# Substitutions in a nanobody designed against Nob1

The target was the endoribonuclease Nob1 from Thermoprotei.

Target sequence: MCESKVPVLDTAALITKIILQIPTKQYTVAEVLDEVRDEESRKALRIALETGKLSIVKPSEESLKKVREVARKIGELANLSKTDLAVAALALDFKNRGLEPVIYTDDYSLQNLAKSLGITFHPIRTRGIARKRKYMVYCPACGYVASSENEKICPRCGHRLSRKPIS

Starting nanobody, numbered sequentially along the chain: EVQLVESGGGLVQPGGSLRLSCAASGSVSNIIYQAWYRQAPGKGRELVAGIFSGGDILYADSVKGRFTISRDNAKNTLYLQMNSLRPEDTAVYYCAFYFVVYGPGGKYSYWGQGTLVTVSS

Predicted starting complex, target first:
Amino acid sequence: MCESKVPVLDTAALITKIILQIPTKQYTVAEVLDEVRDEESRKALRIALETGKLSIVKPSEESLKKVREVARKIGELANLSKTDLAVAALALDFKNRGLEPVIYTDDYSLQNLAKSLGITFHPIRTRGIARKRKYMVYCPACGYVASSENEKICPRCGHRLSRKPIS
Amino acid sequence: EVQLVESGGGLVQPGGSLRLSCAASGSVSNIIYQAWYRQAPGKGRELVAGIFSGGDILYADSVKGRFTISRDNAKNTLYLQMNSLRPEDTAVYYCAFYFVVYGPGGKYSYWGQGTLVTVSS
Repeated sequence: MCESKVPVLDTAALITKIILQIPTKQYTVAEVLDEVRDEESRKALRIALETGKLSIVKPSEESLKKVREVARKIGELANLSKTDLAVAALALDFKNRGLEPVIYTDDYSLQNLAKSLGITFHPIRTRGIARKRKYMVYCPACGYVASSENEKICPRCGHRLSRKPIS
Repeated sequence: EVQLVESGGGLVQPGGSLRLSCAASGSVSNIIYQAWYRQAPGKGRELVAGIFSGGDILYADSVKGRFTISRDNAKNTLYLQMNSLRPEDTAVYYCAFYFVVYGPGGKYSYWGQGTLVTVSS
């Protein structure tokens, strides 16, 4: 079966190794390479390149200009990095060729840009506690940070623990 | 079009050293990653060392501290200095350059033909 959907990954998608979970060929831009610095992410990047699962593609100048223009009109240009703009431009190139690009990103500004360009996006959804726990539990008296929501009393000083938003 | 040619392989005793070279010819631009691989008889090809365009380097654990990857961008040449060689380093060594492409389906990598390194007493 020939699929026309074309995943286009931002830096966070590579760092989270979502590329290993997607069975189809994936694409990104050279600017992402400057942002992938940790050893584990570089290893994942190497494997994706070696297996042919990932290709680095240069977006056209025409799409870069269009993407910057649209980002400016919707008020997102200052919130988007050169890398994010290049990712969007690559996706626009694929759309203009009759493919169905899907931008993988959690970045709100990039998602808004994709919507304005008529390009589908997919959240990355970082594995872990982000959905399950948006507060920290801590001791306001001594600064102890609890590892569990079930802790009620600070084990260091005996003060009642409090909650505050992490964001 | 790019052609890669490895050189510097040969027969060496354990503890010896060799320096491999990989010279690229043709229209060489927009390199993103360059690497040395090796394939021993009856085994799959494995990474030895790689270097990204930004300068970040990866080594296989089995060669860390003994091998050094380097490059000369002006000559489009990749090097592998191999010190303290062991019989298990015996393999055909290949270089590969990976490039930015300009659309889906573009050729993104080129490989050399390999150079044989034999380490035996």

All structures and outcomes here were computed predictions about the interface, not measurements.

## Round 1: Y to M at position 33

The binder's Y33, in CDR1, lay against the target's R46. Our calculations indicated that methionine here strongly disfavored complex formation. No reliable complex emerged, so the starting design remained the running best. A flexible chain probably made a poor replacement for a flat ring beside arginine.

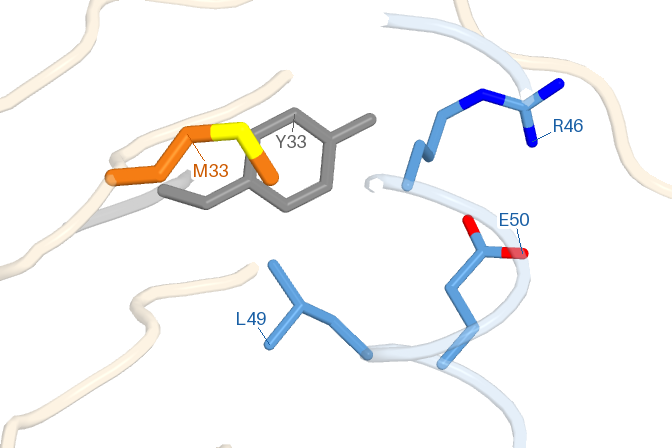
Y to M at position 33 near the target's R46, L49 and E50, with the old side chain gray, the new one orange and target residues blue. Throughout, dashed lines are the polar contacts of just the one model drawn; some don't hold up in repeat predictions, and the text doesn't count them.

## Round 2: L to Y at position 58, V to T at 101, G to P at 105

In CDR2, L58 touched the target's R42, K43 and R46. In CDR3, V101 paired its backbone with the target's I56 and K58 and leaned on V57, while G105 had no lasting contact.

With these substitutions, recognition of the target was predicted to continue essentially unaltered, and none was kept. Y58 touched only R46, T101 retained the backbone pairing, and P105 stayed free. The binder's Y33 gained a hydrogen bond to the target's E50 while its Y102 lost one to R97, so gains and losses may have cancelled.

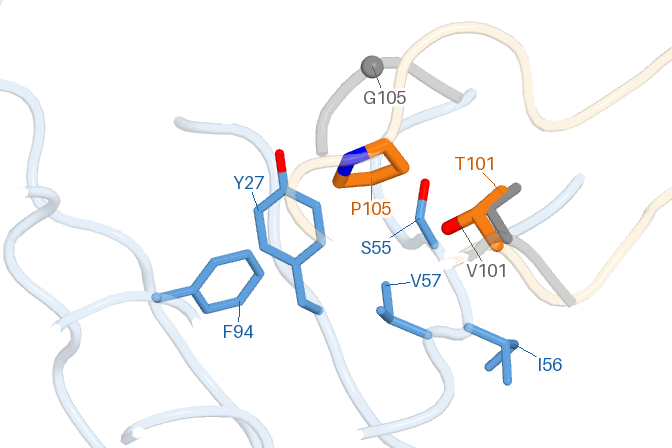
V to T at position 101 and G to P at 105, with the target's Y27, S55, I56, V57 and F94.

## Round 3: Y to V at position 33, F to M at 99, Y to N at 102

The binder's Y33 rested on the target's R46, F99 grazed I56, and Y102 lay against K58 with a backbone hydrogen bond to R97. According to the structural model, this combination greatly decreased binding. It gave no dependable pose and was dropped. Every substitution removed an aromatic ring, but their effects could not be separated.

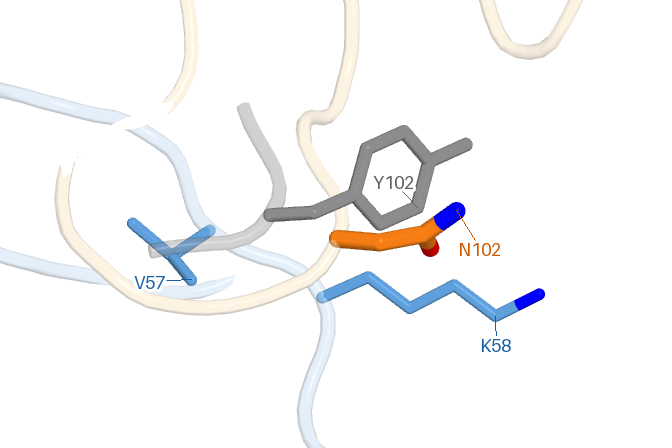
Y to N at position 102, with the target's V57 and K58.

## Round 4: V to T at position 101

The binder's V101 ran alongside the target's strand, hydrogen-bonding backbone to backbone with I56 and K58 and touching V57. Here it was threonine alone whose consequences were computed: binding improved, giving a new running best.

T101 kept the pairing and added a side-chain hydrogen bond to the backbone of I56. Threonine shares valine's strand-favoring branched shape, and its hydroxyl apparently suited this polar strand edge better than a methyl group.

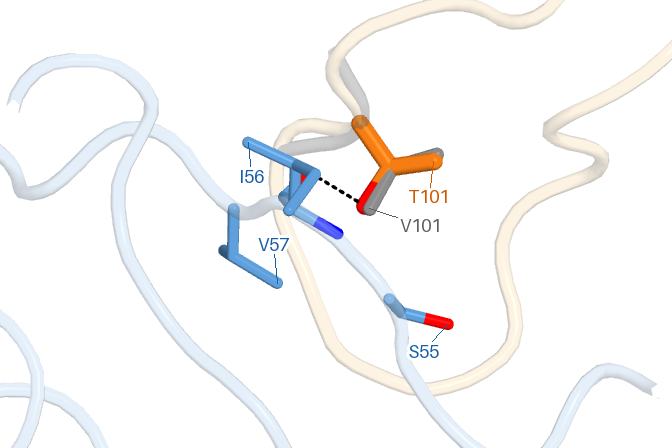
V to T at position 101, with the target's S55, I56 and V57.

## Round 5: Y to G at position 33, L to F at 58, Y to Q at 98

All these binder residues faced one target helix: Y33 touched R46 and L49, L58 touched R42, K43 and R46, and Y98 covered L49 and E50. The substitutions sharply weakened predicted binding and were discarded. The nanobody could not be placed reliably, perhaps because losing both tyrosines left the helix poorly covered, though no substitution was isolated.

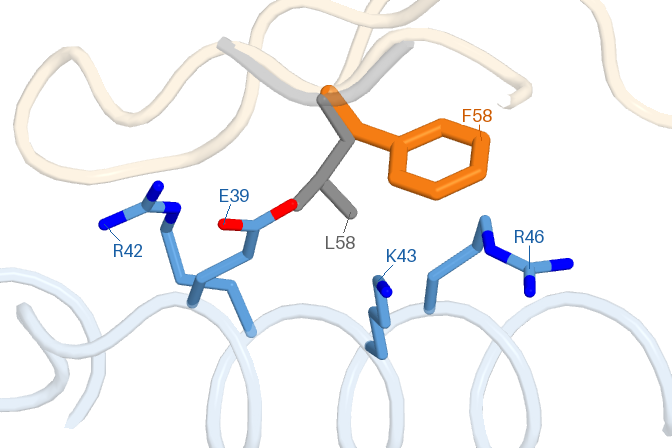
L to F at position 58, overlaid on the earlier pose, with the target's E39, R42, K43 and R46.

## Round 6: F to E at position 52

The binder's F52, in CDR2, sat against the target's R42 and L45. Our calculations indicated that glutamate heavily disfavored the complex. No credible pose remained, and F52 stayed. Despite the nearby arginine, this position seemed to need a broad nonpolar face against leucine and the arginine's hydrocarbon stem.

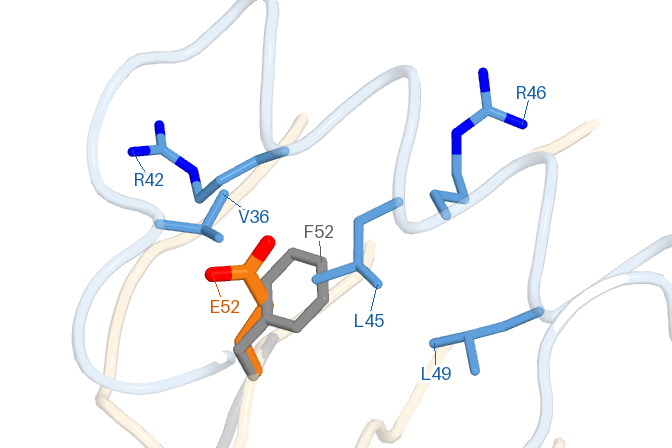
F to E at position 52, overlaid on the earlier pose, with the target's R42, L45, R46 and L49.

## Round 7: T to I at position 101

The binder's T101 bonded to the target's I56 and K58 through its backbone, and to I56 through its hydroxyl. With isoleucine there, recognition was expected to deteriorate, so threonine was retained. Like valine, I101 kept the pairing and touched V57 but offered no side-chain hydrogen bond, which was probably worth more than the packing.

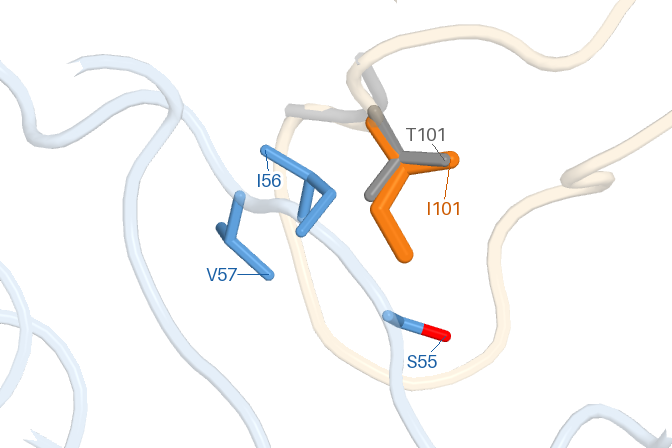
T to I at position 101, with the target's S55, I56 and V57.

## Round 8: Y to R at position 108

Late in CDR3, Y108 lay on the target's G52 and hydrogen-bonded to its backbone. According to the structural model, arginine increased binding, and this became the running best.

R108 reached the backbone of the target's L49 and touched G52 and S55, while the binder's P104 gained a backbone hydrogen bond to K25. Carbonyls near a helix end suit a positive hydrogen-bond donor, which may have outweighed R108's proximity to the like-charged K25.

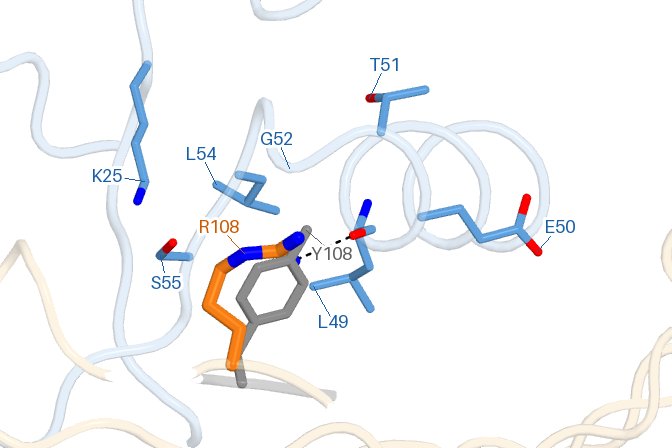
Y to R at position 108, with the target's K25, L49, G52 and S55.

## Round 9: R to W at position 108

The binder's R108 bonded to the target's L49 backbone and touched G52 and S55, close to K25. For tryptophan, the computed consequence was much worse binding, and arginine stayed. W108 preserved the L49 bond and G52 contact, but the S55 contact and the bond from the binder's P104 to K25 disappeared. The bulky ring may have shifted CDR3, although these changes hardly explained so large a drop.

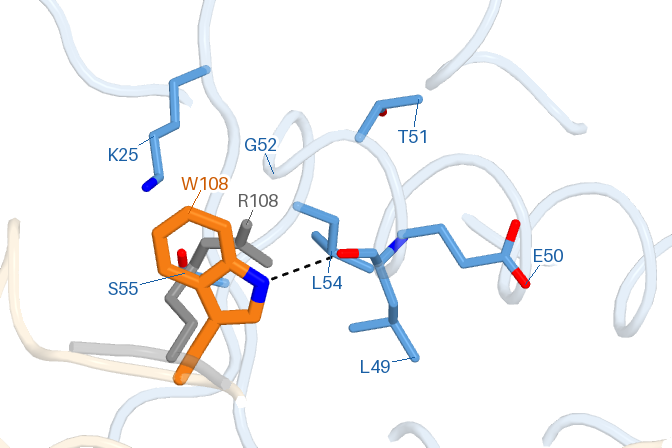
R to W at position 108, with the target's K25, L49, G52 and S55.

## Round 10: Y to M at position 33, F to G at 52, D to E at 56

The binder's Y33 touched the target's R46, F52 touched R42 and L45, and D56 formed salt bridges with R37 and R42. Together the substitutions severely weakened modelled binding, left no trustworthy pose and were dropped. M33 had been very damaging alone, and G52 removed the binder's ring at another sensitive position, so little could be inferred about E56.

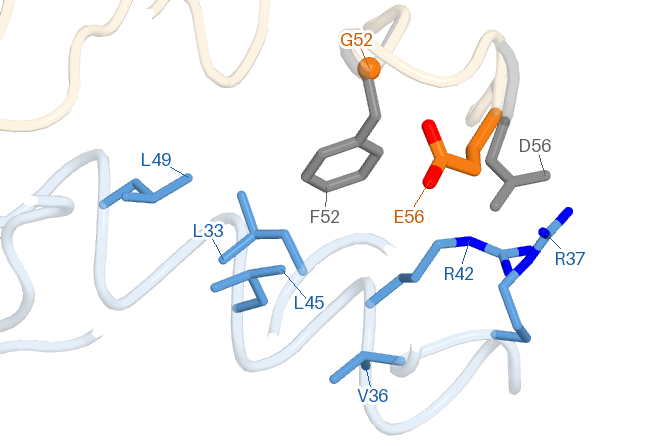
D to E at position 56 and F to G at 52, overlaid on the earlier pose, with the target's R37, R42, L45 and L49.

## Round 11: I to L at position 32, L to Y at 58, F to Y at 99

The binder's I32 nestled among the target's L33, L49 and I56, its L58 touched R42, K43 and R46, and its F99 brushed I56. Our calculations indicated that this set strongly disfavored complex formation. No convincing complex formed, and nothing was kept. Y58 had been tolerated in round 2, casting suspicion on the conservative changes at 32 and 99 without singling out either.

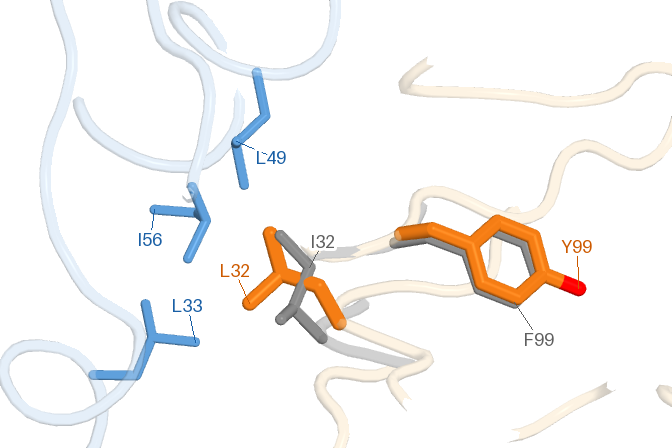
I to L at position 32 and F to Y at 99, with the target's L33, L49 and I56.

## Round 12: R to P at position 108

The binder's R108 still engaged the target's L49, G52 and S55. With proline in its place, recognition was predicted to deteriorate, and the running best stood. P108 made no persistent contact, and the binder's P104 lost its bond to K25. Proline, short and unable to donate hydrogen bonds, presumably could not replace arginine's reach.

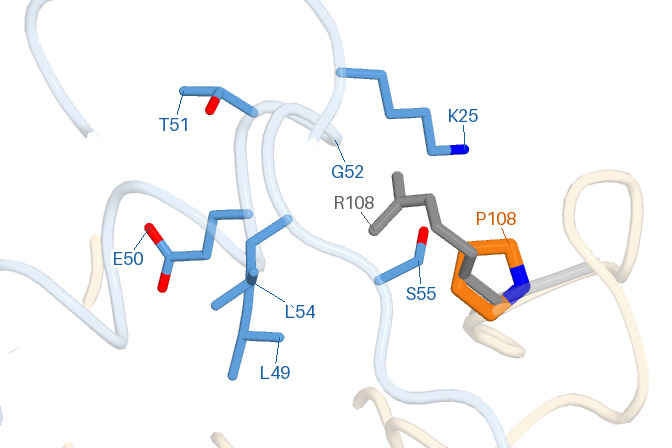
R to P at position 108, with the target's K25, L49, G52 and S55.

## Round 13: F to P at position 99

The binder's F99 only skimmed the target's I56. According to the structural model, proline decreased binding drastically, so F99 stayed. P99 skimmed I56 too, but the binder's R108 lost its contacts with L49 and S55, and P104 its bond to K25. Such distant effects suggested that position 99 supported the shape of CDR3.

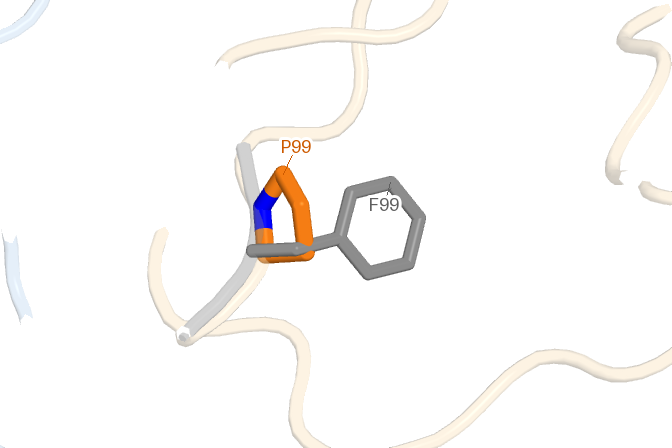
F to P at position 99, with no target residue near enough to draw.

## Round 14: D to E at position 56, G to E at 103, P to V at 104

The binder's D56 bridged the target's R37 and R42, G103 grazed V57 and R97, and P104 rested on Y27 and F94 while bonding to K25. The computed consequence of this set was worse binding, and it was set aside.

E56 kept its salt bridge to R37 but not R42, and E103 remained peripheral. V104 added contact with the target's L99 but lost the K25 bond, while the binder's R108 let go of L49 and S55. Altered charge geometry or a reshaped loop could each have contributed.

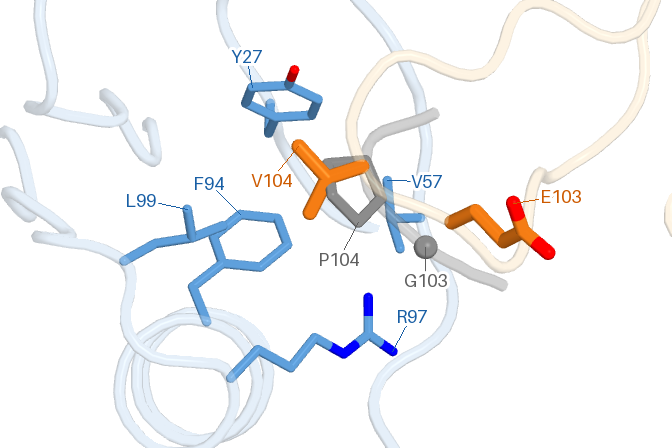
P to V at position 104 and G to E at 103, with the target's Y27, V57, F94, R97 and L99.

## Round 15: T to G at position 101

The binder's T101 paired with the target's I56 and K58, its hydroxyl also bonding to I56. Glycine greatly weakened predicted binding and was not kept. The pairing survived, but the hydroxyl bond vanished, as did bonds from the binder's P104 to K25 and R108 to L49. Lacking the branching of valine, isoleucine and threonine, glycine probably loosened the loop.

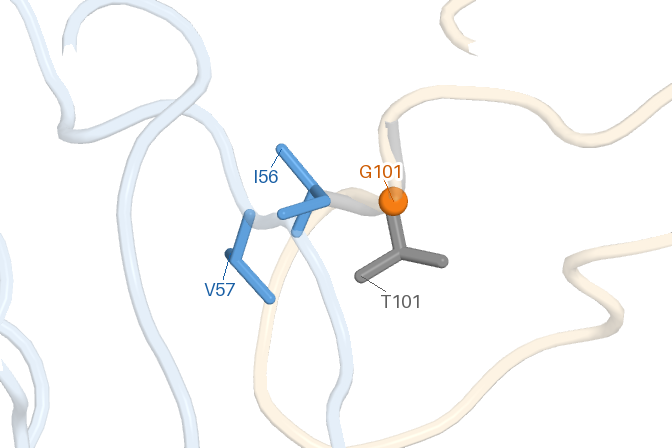
T to G at position 101, with the target's I56 and V57.

## Round 16: F to W at position 52, L to D at 58, R to P at 108

The binder's F52 touched the target's R42 and L45, L58 touched R42, K43 and R46, and R108 engaged L49, G52 and S55. Our calculations indicated that these substitutions favored complex formation, and all entered the running best.

W52 extended its reach to the target's R46 and L49, and D58 formed a salt bridge with R42. P108 merely brushed S55, and the binder's P104 lost its K25 bond. Since P108 alone had been unfavorable, the gain probably came from the larger ring, the added charge pairing, or both.

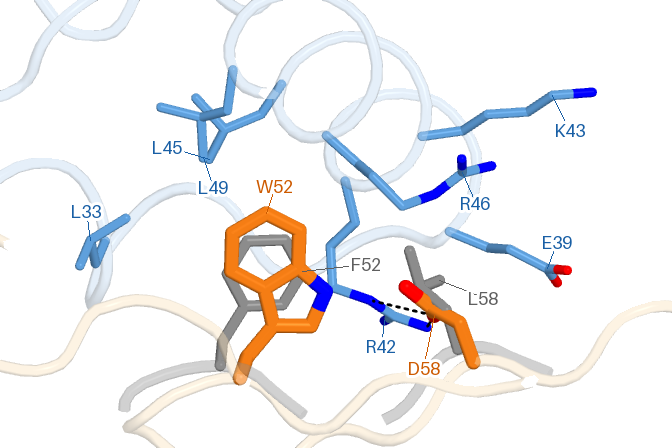
F to W at position 52 and L to D at 58, with the target's R42, K43, L45, R46 and L49.

## Round 17: I to K at position 57

The binder's I57, in CDR2, had only glancing contact with the target's R42. With lysine there, recognition was expected to stay about the same, and I57 remained. K57 was equally peripheral, probably too little engaged for its charge to matter.

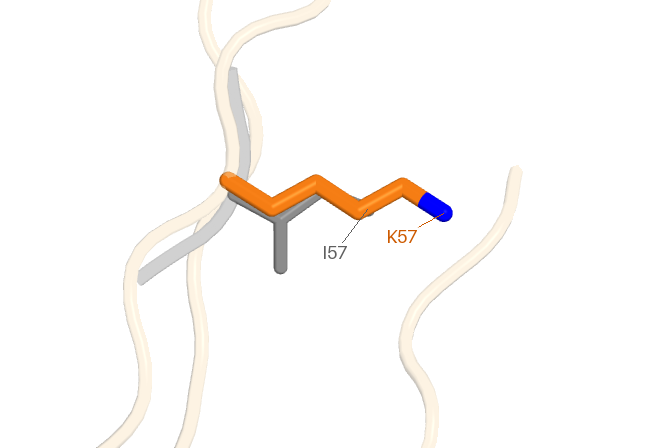
I to K at position 57, with no target residue near enough to draw.

## Round 18: G to D at position 105

The binder's G105 had no regular partner on the target. According to the structural model, aspartate left binding essentially unaffected, and it was not carried forward. D105 found no partner either, consistent with a position exposed to solvent.

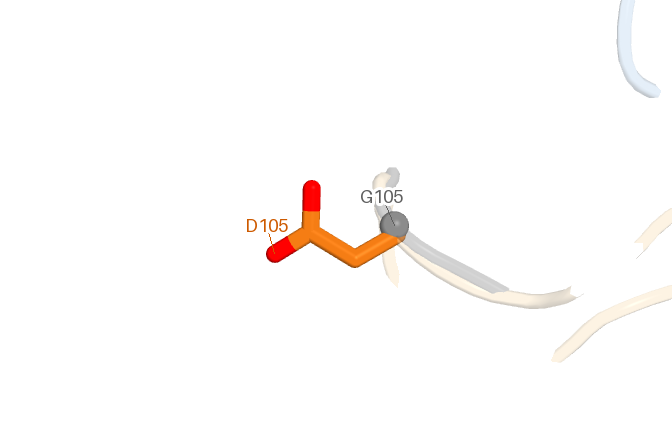
G to D at position 105, with no target residue near enough to draw.

## The final design

The best design overall came from round 16 and carried W52, D58, T101 and P108. Its interface was modelled with confidence, and its predicted binding far exceeded that of the starting nanobody.

Final sequence: EVQLVESGGGLVQPGGSLRLSCAASGSVSNIIYQAWYRQAPGKGRELVAGIWSGGDIDYADSVKGRFTISRDNAKNTLYLQMNSLRPEDTAVYYCAFYFVTYGPGGKPSYWGQGTLVTVSS

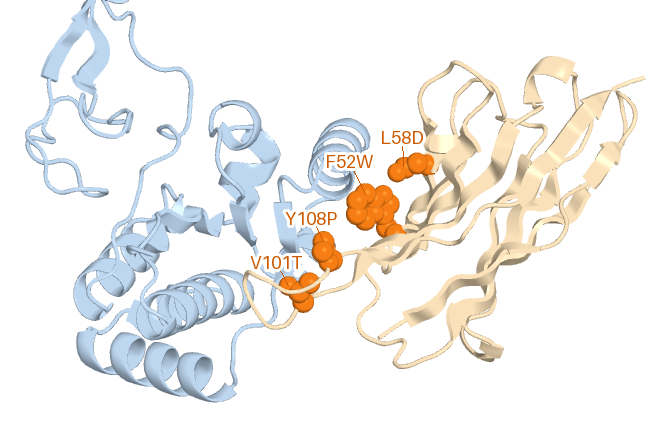
The final complex, with the target pale blue, the binder pale orange and side chains differing from the start as orange spheres.

## What the predictions favored

Against the target helix running through R42 to E50, the predictions favored aromatic cover from the binder's Y33, W52 and Y98, with its framework Y37 bonding to E50 and its I32 filling the nonpolar patch at L33 and I56. Every variant lacking the ring at binder position 33 or 52 lost a reliable pose. Negative charge suited binder positions 56 and 58, facing the target's R37 and R42, but not 52, although W52 and D58 were only tested together.

Along the target's I56 to K58, the predictions favored backbone pairing with CDR3, best through a small, branched hydrogen-bond donor, threonine, at 101. The binder's V100 and Y102 flanked this pairing, and P104 covered the target's Y27 and F94. At binder position 108, arginine did best among single substitutions, though the final design managed with proline. Positions 57 and 105 offered little. The substitutions to avoid were proline at 99, glycine at 101 and tryptophan at 108, each of which appeared to disturb CDR3 beyond its own site.